Engineer: The target is the HicB-like antitoxin domain-containing protein from Methylomicrobium: MKYVAIIEPTNKGFSAYSPDIPGYIAKGVTEESAKDALKEAISYHIEKLREVGLDIPRSYCRAETIDIAT

The starting design is a 78-residue minibinder: SEDQELFSEIFERLLEAAKDIRESGKVDAEAVSLMEKMPSLLKRMRPGEGERQFRYFSRYLDQLVASDEFRELYRQVQ

The predicted pose of the binder on its target:
Amino acid sequence: MKYVAIIEPTNKGFSAYSPDIPGYIAKGVTEESAKDALKEAISYHIEKLREVGLDIPRSYCRAETIDIAT
Amino acid sequence: SEDQELFSEIFERLLEAAKDIRESGKVDAEAVSLMEKMPSLLKRMRPGEGERQFRYFSRYLDQLVASDEFRELYRQVQ
């Protein structure tokens, strides 16, 4: 199962979140460590959803670049 | 934001309470309190800020309220 991850630079490294699973923000010194921390947070959340028999969130969002004529 | 992190924390506590009811039948007073507070907390979220999170958690709260686990919890509170 795949979710879009948004990774932003911060003063102390990077933060990561997924627009399909809002409210779960992870941090790391590198992009990779922020992404791995997000993966762990989302995995924990999904496991809890399964344990109580709730729907798994859809991977709906896509990220694309767009060209701006300027 | 601070509100988004608070809602995520409360939601995770609610999921853990639902799991405890399912596995052991135990209903703990904190779970009851969280369940009673969630609708009004969700109404207080600012529009636009955390809108995705509000919609996300509201959908799960609707599923939880419809479930047998939460109906039993409501009975014990009444």
């Amino acid at each position: 199962m795949k979710y879009v991850a948004i990774i932003e630079p911060t003063n102390k490294g990077f933060s990561a979140y997924s627009p399909d699973i809002p409210g779960y923000i992870a941090k790391g010194v590198t992009e990779e460590s922020a992404k791995d921390a997000l993966k762990e947070a989302i995995s924990y959340h999904i496991e809890k959803l399964r344990e109580v028999g709730l729907d798994i969130p859809r991977s709906y969002c896509r990220a694309e670049t767009i060209d701006i004529a300027t | 934001s601070e509100d988004q992190e608070l809602f995520s924390e409360i939601f995770e506590r609610l999921l853990e309470a639902a799991k405890d009811i399912r596995e052991s039948g135990k209903v703990d007073a904190e779970a009851v309190s969280l369940m009673e507070k969630m609708p009004s907390l969700l109404k207080r979220m600012r529009p636009g800020e955390g809108e995705r999170q509000f919609r996300y958690f509201s959908r799960y709260l609707d599923q939880l309220v419809a479930s047998d686990e939460f109906r039993e919890l409501y009975r014990q509170v009444q």

Where do they meet?

Analyst: Binder helix 1 runs along the target's G23 and Y24 and a helix bearing H45, K48, L49, E51 and V52. Binder helix 3 covers target loop residues, including P22, L54 and D55. These structures are models, so every effect on binding is a prediction, not a measurement.

Engineer: What do the binder mutations E12D and A18F, both in helix 1, do?

Analyst: The variant is predicted to bind better. The shorter D12 keeps the hydrogen bonds to the target's Y24 and H45 and now also rests against H45. F18 only grazes target V52, which alanine contacted. A snugger fit at position 12 may help, but the effects can't be separated. Both mutations enter the parent sequence.

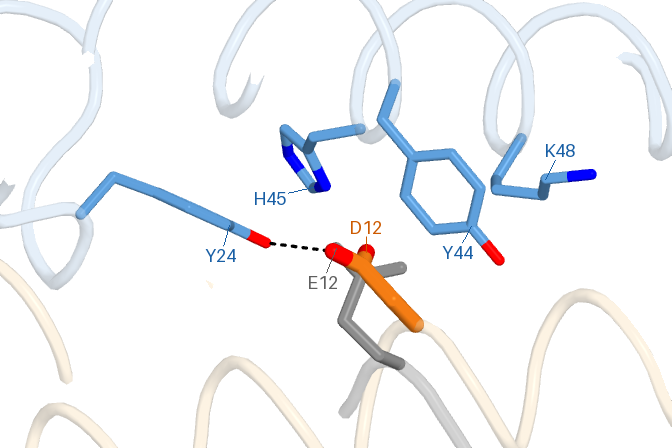
E12D near target Y24, Y44, H45 and K48, with the old side chain gray, the new one orange and target residues blue. In every panel, a dashed line is a polar contact in that particular model; a bond that most other predictions lack is treated as absent in the text.

Engineer: And V32L in helix 2 with Y74F in helix 4?

Analyst: Predicted affinity rises sharply. Neither position holds a contact with the target, before or after. Elsewhere, binder F7 gains target G23 and F18 settles against V52, while S8 loses its hydrogen bond to the G23 backbone. The more hydrophobic side chains may adjust the binder's own packing, though that is an inference. Both are carried forward.

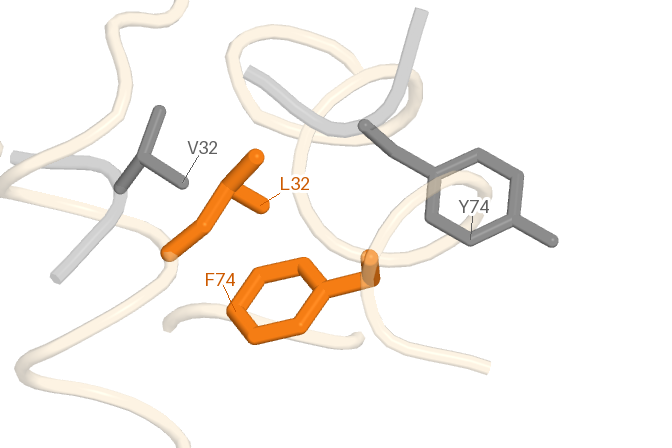
V32L and Y74F, with no target residue near enough to draw.

Engineer: What about Q4A in helix 1 with V27A in a loop?

Analyst: That variant is inferior by the score. Q4 brushes the target's G23 and I25, whereas alanine brushes only G23, and binder F7 loses G23 too. Position 27 lies off the interface, so any cost there would be indirect. The parent sequence stays.

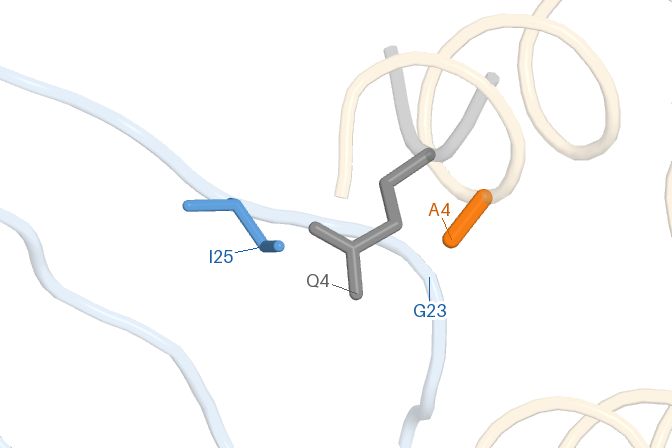
Q4A beside target G23 and I25.

Engineer: How do F11M and L15N fare in helix 1?

Analyst: Predicted affinity falls steeply, and the binder can't be placed reliably. In the parent sequence, F11 lies against target Y24 and H45, and L15 against K48, L49 and V52. Losing an aromatic ring while putting a polar amide on a greasy patch plausibly undermines the interface.

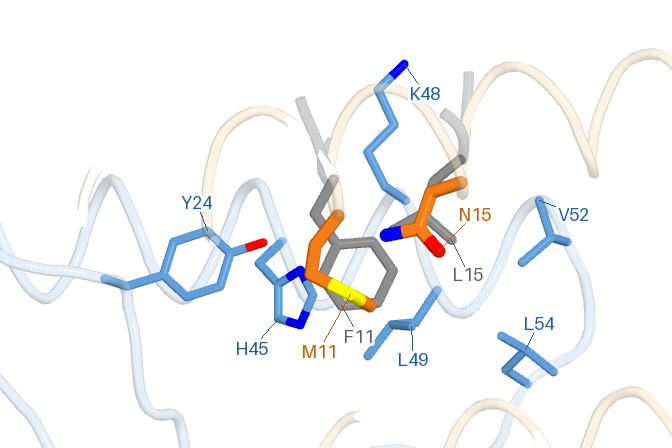
F11M and L15N with target Y24, H45, K48, L49 and V52.

Engineer: What does Q53E do in helix 3?

Analyst: It is predicted to bind worse. Glutamate touches target P22 and G23 just as glutamine does, but neither offers a positive charge to pair with. Farther away, binder E16 loses its salt bridge to K48, and L64 loses L54. The local contacts alone don't explain the drop.

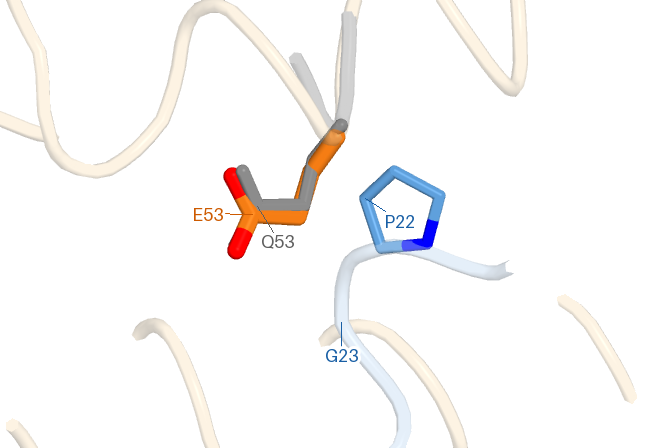
Q53E next to target P22 and G23.

Engineer: Suppose S8A in helix 1 comes with R75K in helix 4?

Analyst: The result is far inferior by the score. A8 keeps serine's contact with target Y24 and adds G23, while position 75 stays off the interface. However, binder E5 loses its salt bridge to K27, F7 loses G23 and D12 loses Y44, suggesting that helix 1 sits differently.

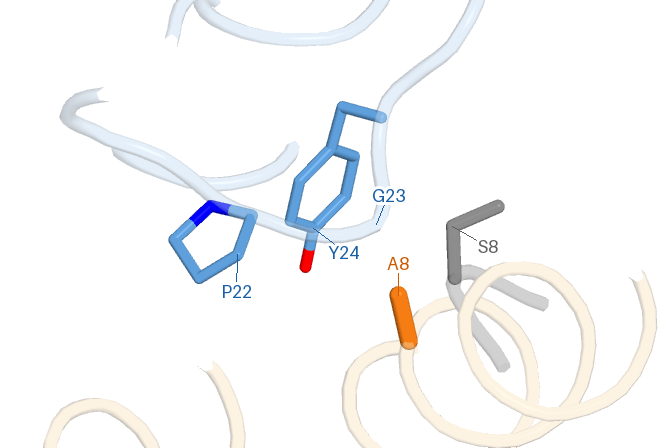
S8A by target P22, G23 and Y24.

Engineer: And S8A with F11L?

Analyst: This pair is predicted to bind much worse. A8 again touches target G23 and Y24, and those same neighboring contacts vanish. L11 keeps H45 but loses Y24, perhaps because leucine lacks the ring's broad face. S8A is common to both variants, which makes it suspect without isolating it.

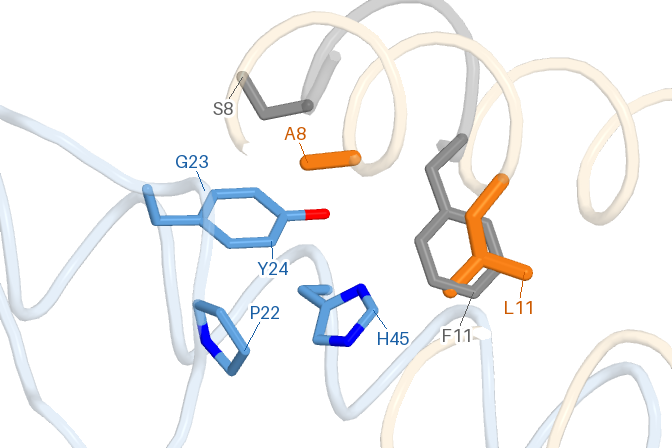
S8A and F11L facing target G23, Y24 and H45.

Engineer: What happens with L15M and K19L, farther along helix 1?

Analyst: Predicted affinity falls a long way. M15 reaches the same target residues as leucine. L19 touches E51 and V52 but cannot form lysine's salt bridge with E51, and the bridges from binder E16 to K48 and E5 to K27 also disappear. Lost charge pairing may matter, as may methionine's flexibility.

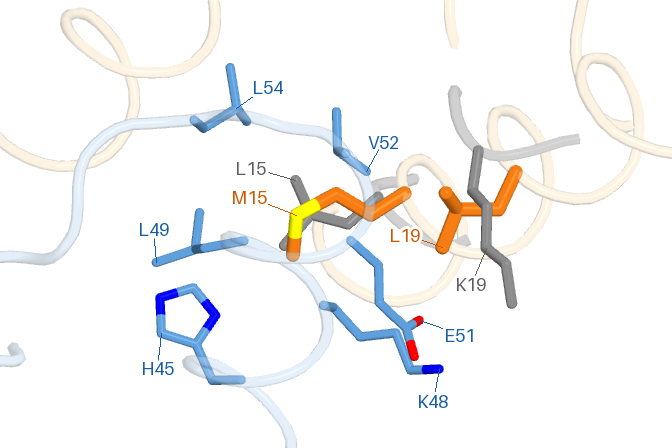
L15M and K19L along target K48, L49, E51 and V52.

Engineer: How about S8V with D12Y?

Analyst: By the score, the variant is greatly inferior. V8 gives up target Y24 and only skims G23. Y12 still hydrogen bonds to H45 and lies against Y44 and K48, but its bond to Y24 is gone. Binder F11 also loses H45. The larger side chains probably fit poorly around Y24.

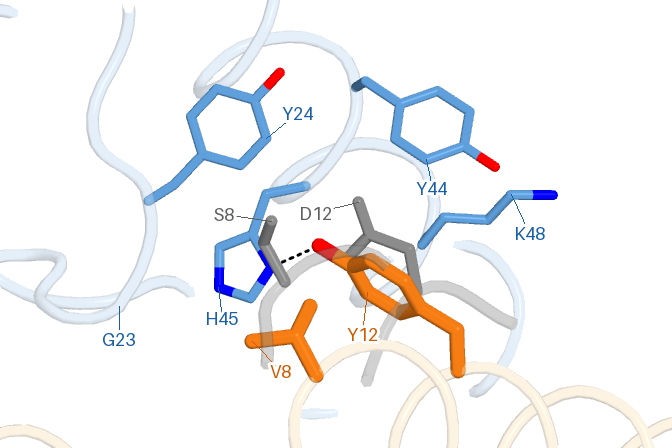
S8V and D12Y among target G23, Y24, Y44, H45 and K48.

Engineer: What comes of F18Y in helix 1 and Q63K in helix 3?

Analyst: Together they are predicted to bind far worse. Y18 retains target V52. K63 retains L54 and replaces a hydrogen bond to D55 with a salt bridge. That sounds favorable, but exposed ion pairs often yield little, and helix 1 loses contacts with K27, G23 and Y44. Which mutation is responsible is unclear.

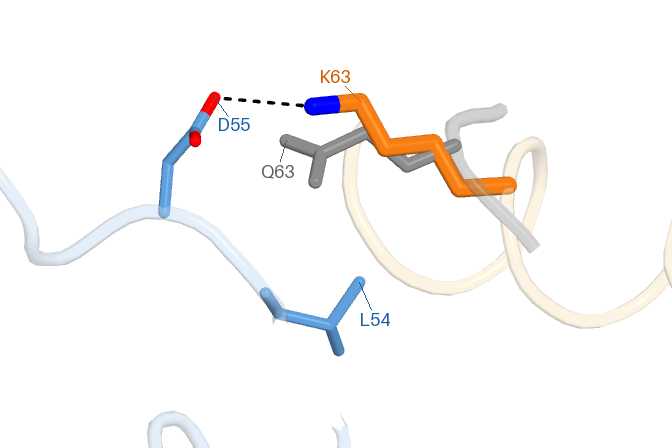
Q63K beside target L54 and D55.

Engineer: And L15R in helix 1 with Y60H in helix 3?

Analyst: Predicted affinity falls drastically, leaving no dependable model of the complex. Arginine would bring positive charge beside target K48 and the nonpolar L49 and V52. Y60 covers L49 and L54 and hydrogen bonds to the D55 backbone, a span the shorter histidine may not manage.

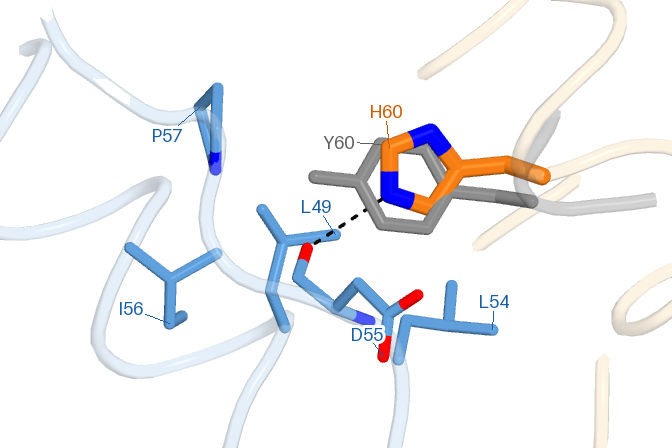
Y60H near target L49, L54, D55 and P57.

Engineer: What does L15I do alone?

Analyst: It is predicted to bind much worse. Isoleucine keeps target K48 and V52 but loses L49, and other helix 1 contacts with K27, G23 and Y44 drop away. The two residues are isomers, so shape seems decisive: isoleucine branches nearer the backbone and apparently fits this patch less well.

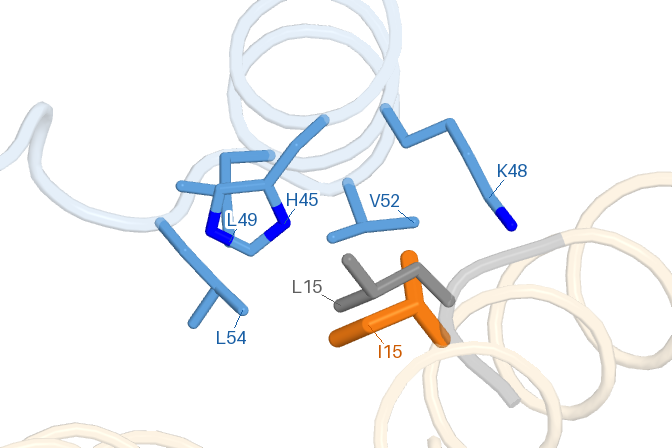
L15I against target K48, L49 and V52.

Engineer: What about Q4L with F7I, early in helix 1?

Analyst: That variant is far inferior by the score. L4 just grazes target G23 and no longer reaches I25. F7 lies over G23 and Y24, where glycine leaves room for a flat ring, but I7 holds neither contact. Binder E5 also loses its bridge to K27.

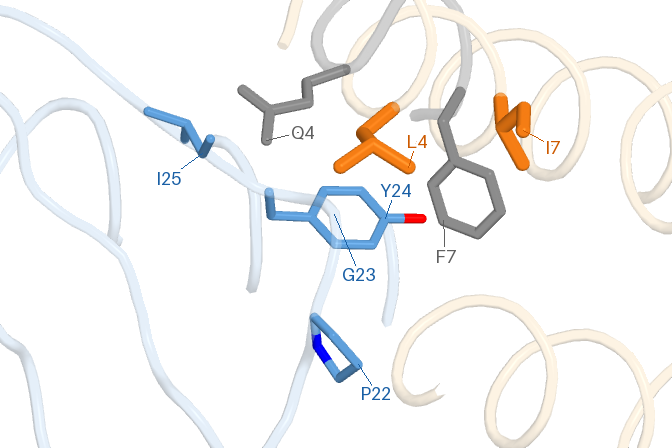
Q4L and F7I near target G23, Y24 and I25.

Engineer: And P39V in helix 2?

Analyst: Predicted affinity rises. Neither residue has a lasting contact with the target. Valine restores a backbone NH that proline lacks, which may steady the helix. At the interface, binder Q63 now leans on D55, while R22 loses its hydrogen bond to the E51 backbone, so the contacts give no clear explanation. P39V joins the parent sequence.

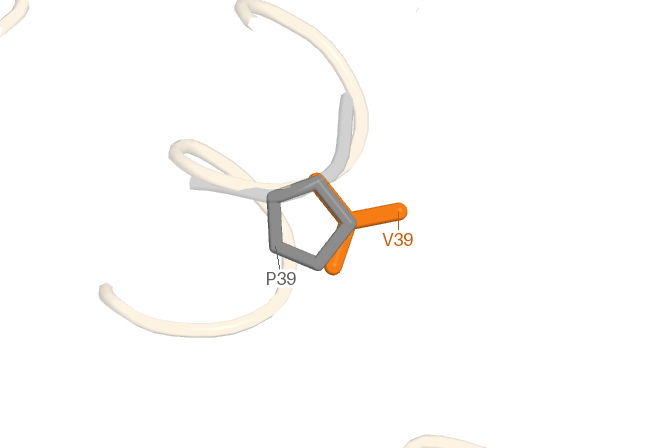
P39V, with no target residue within drawing range.

Engineer: What does F7I do by itself on this parent sequence?

Analyst: It is predicted to bind worse. Position 7 again lets go of target G23 and Y24. Binder F11 also loses Y24, Q4 loses I25 and E5 loses K27. With the mutation isolated, the ring looks useful for seating this end of helix 1.

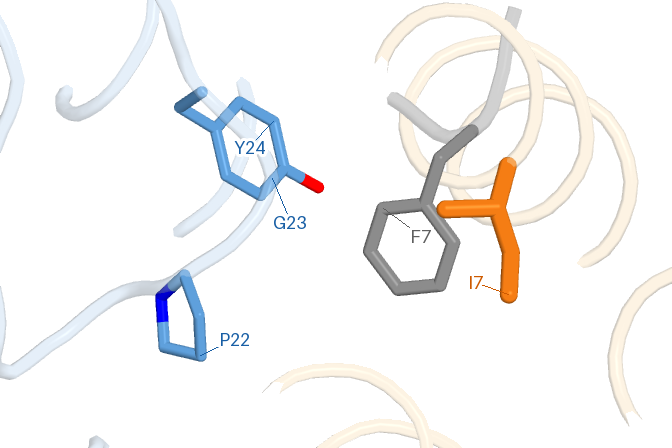
F7I beside target P22, G23 and Y24.

Engineer: How do F11L and L15T fare together?

Analyst: Predicted affinity falls heavily, and no trustworthy binding arrangement emerges. Leucine removes the ring that meets target Y24 and H45. Threonine is short, polar and branched near the backbone, so it probably cannot cover K48, L49 and V52 as leucine does.

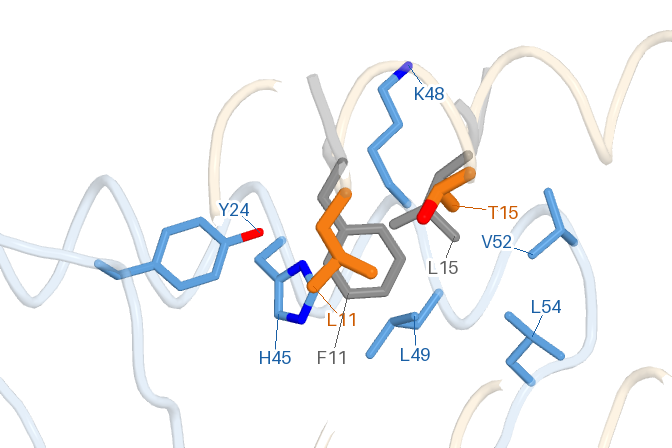
F11L and L15T with target Y24, H45, K48, L49 and V52.

Engineer: Which design comes out best overall?

Analyst: The one carrying E12D, A18F, V32L, P39V and Y74F. It has a confidently modelled interface and is predicted to bind far better than the start. Its sequence is: SEDQELFSEIFDRLLEAFKDIRESGKVDAEALSLMEKMVSLLKRMRPGEGERQFRYFSRYLDQLVASDEFRELFRQVQ

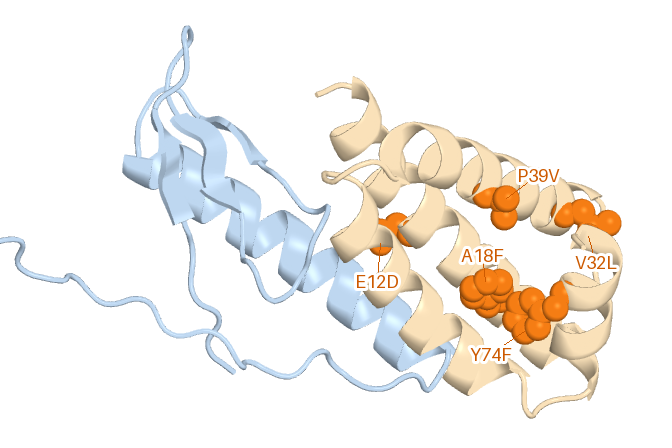
The final complex, with the target pale blue, the binder pale orange and side chains that differ from the start as orange spheres.

Engineer: So what does this target want from a binder?

Analyst: The predictions favor aromatic rings at binder positions 7 and 11 over the target's G23, Y24 and H45, and leucine at 15 against K48, L49 and V52. Single mutations support F7 and L15, while the case for F11 rests on pairs. Beside them, the best design has a small serine at 8 and a short acid at 12 that hydrogen bonds to Y24 and H45. Binder E5, E16 and K19 pair with target K27, K48 and E51.

On helix 3, Y56 covers target I21, P22, H45 and P57, though no variant tests it. Y60, Q63 and L64 gather around L54, with Y60 and Q63 hydrogen bonding to the D55 backbone. Off the interface, the predictions favor hydrophobic residues at 32, 39 and 74.

They argue against isoleucine at 7 or 15 and glutamate at 53. Less directly, they disfavor polar or charged residues at 15, added bulk at 8 and 12, and giving up the ring at 11 or the charge at 19.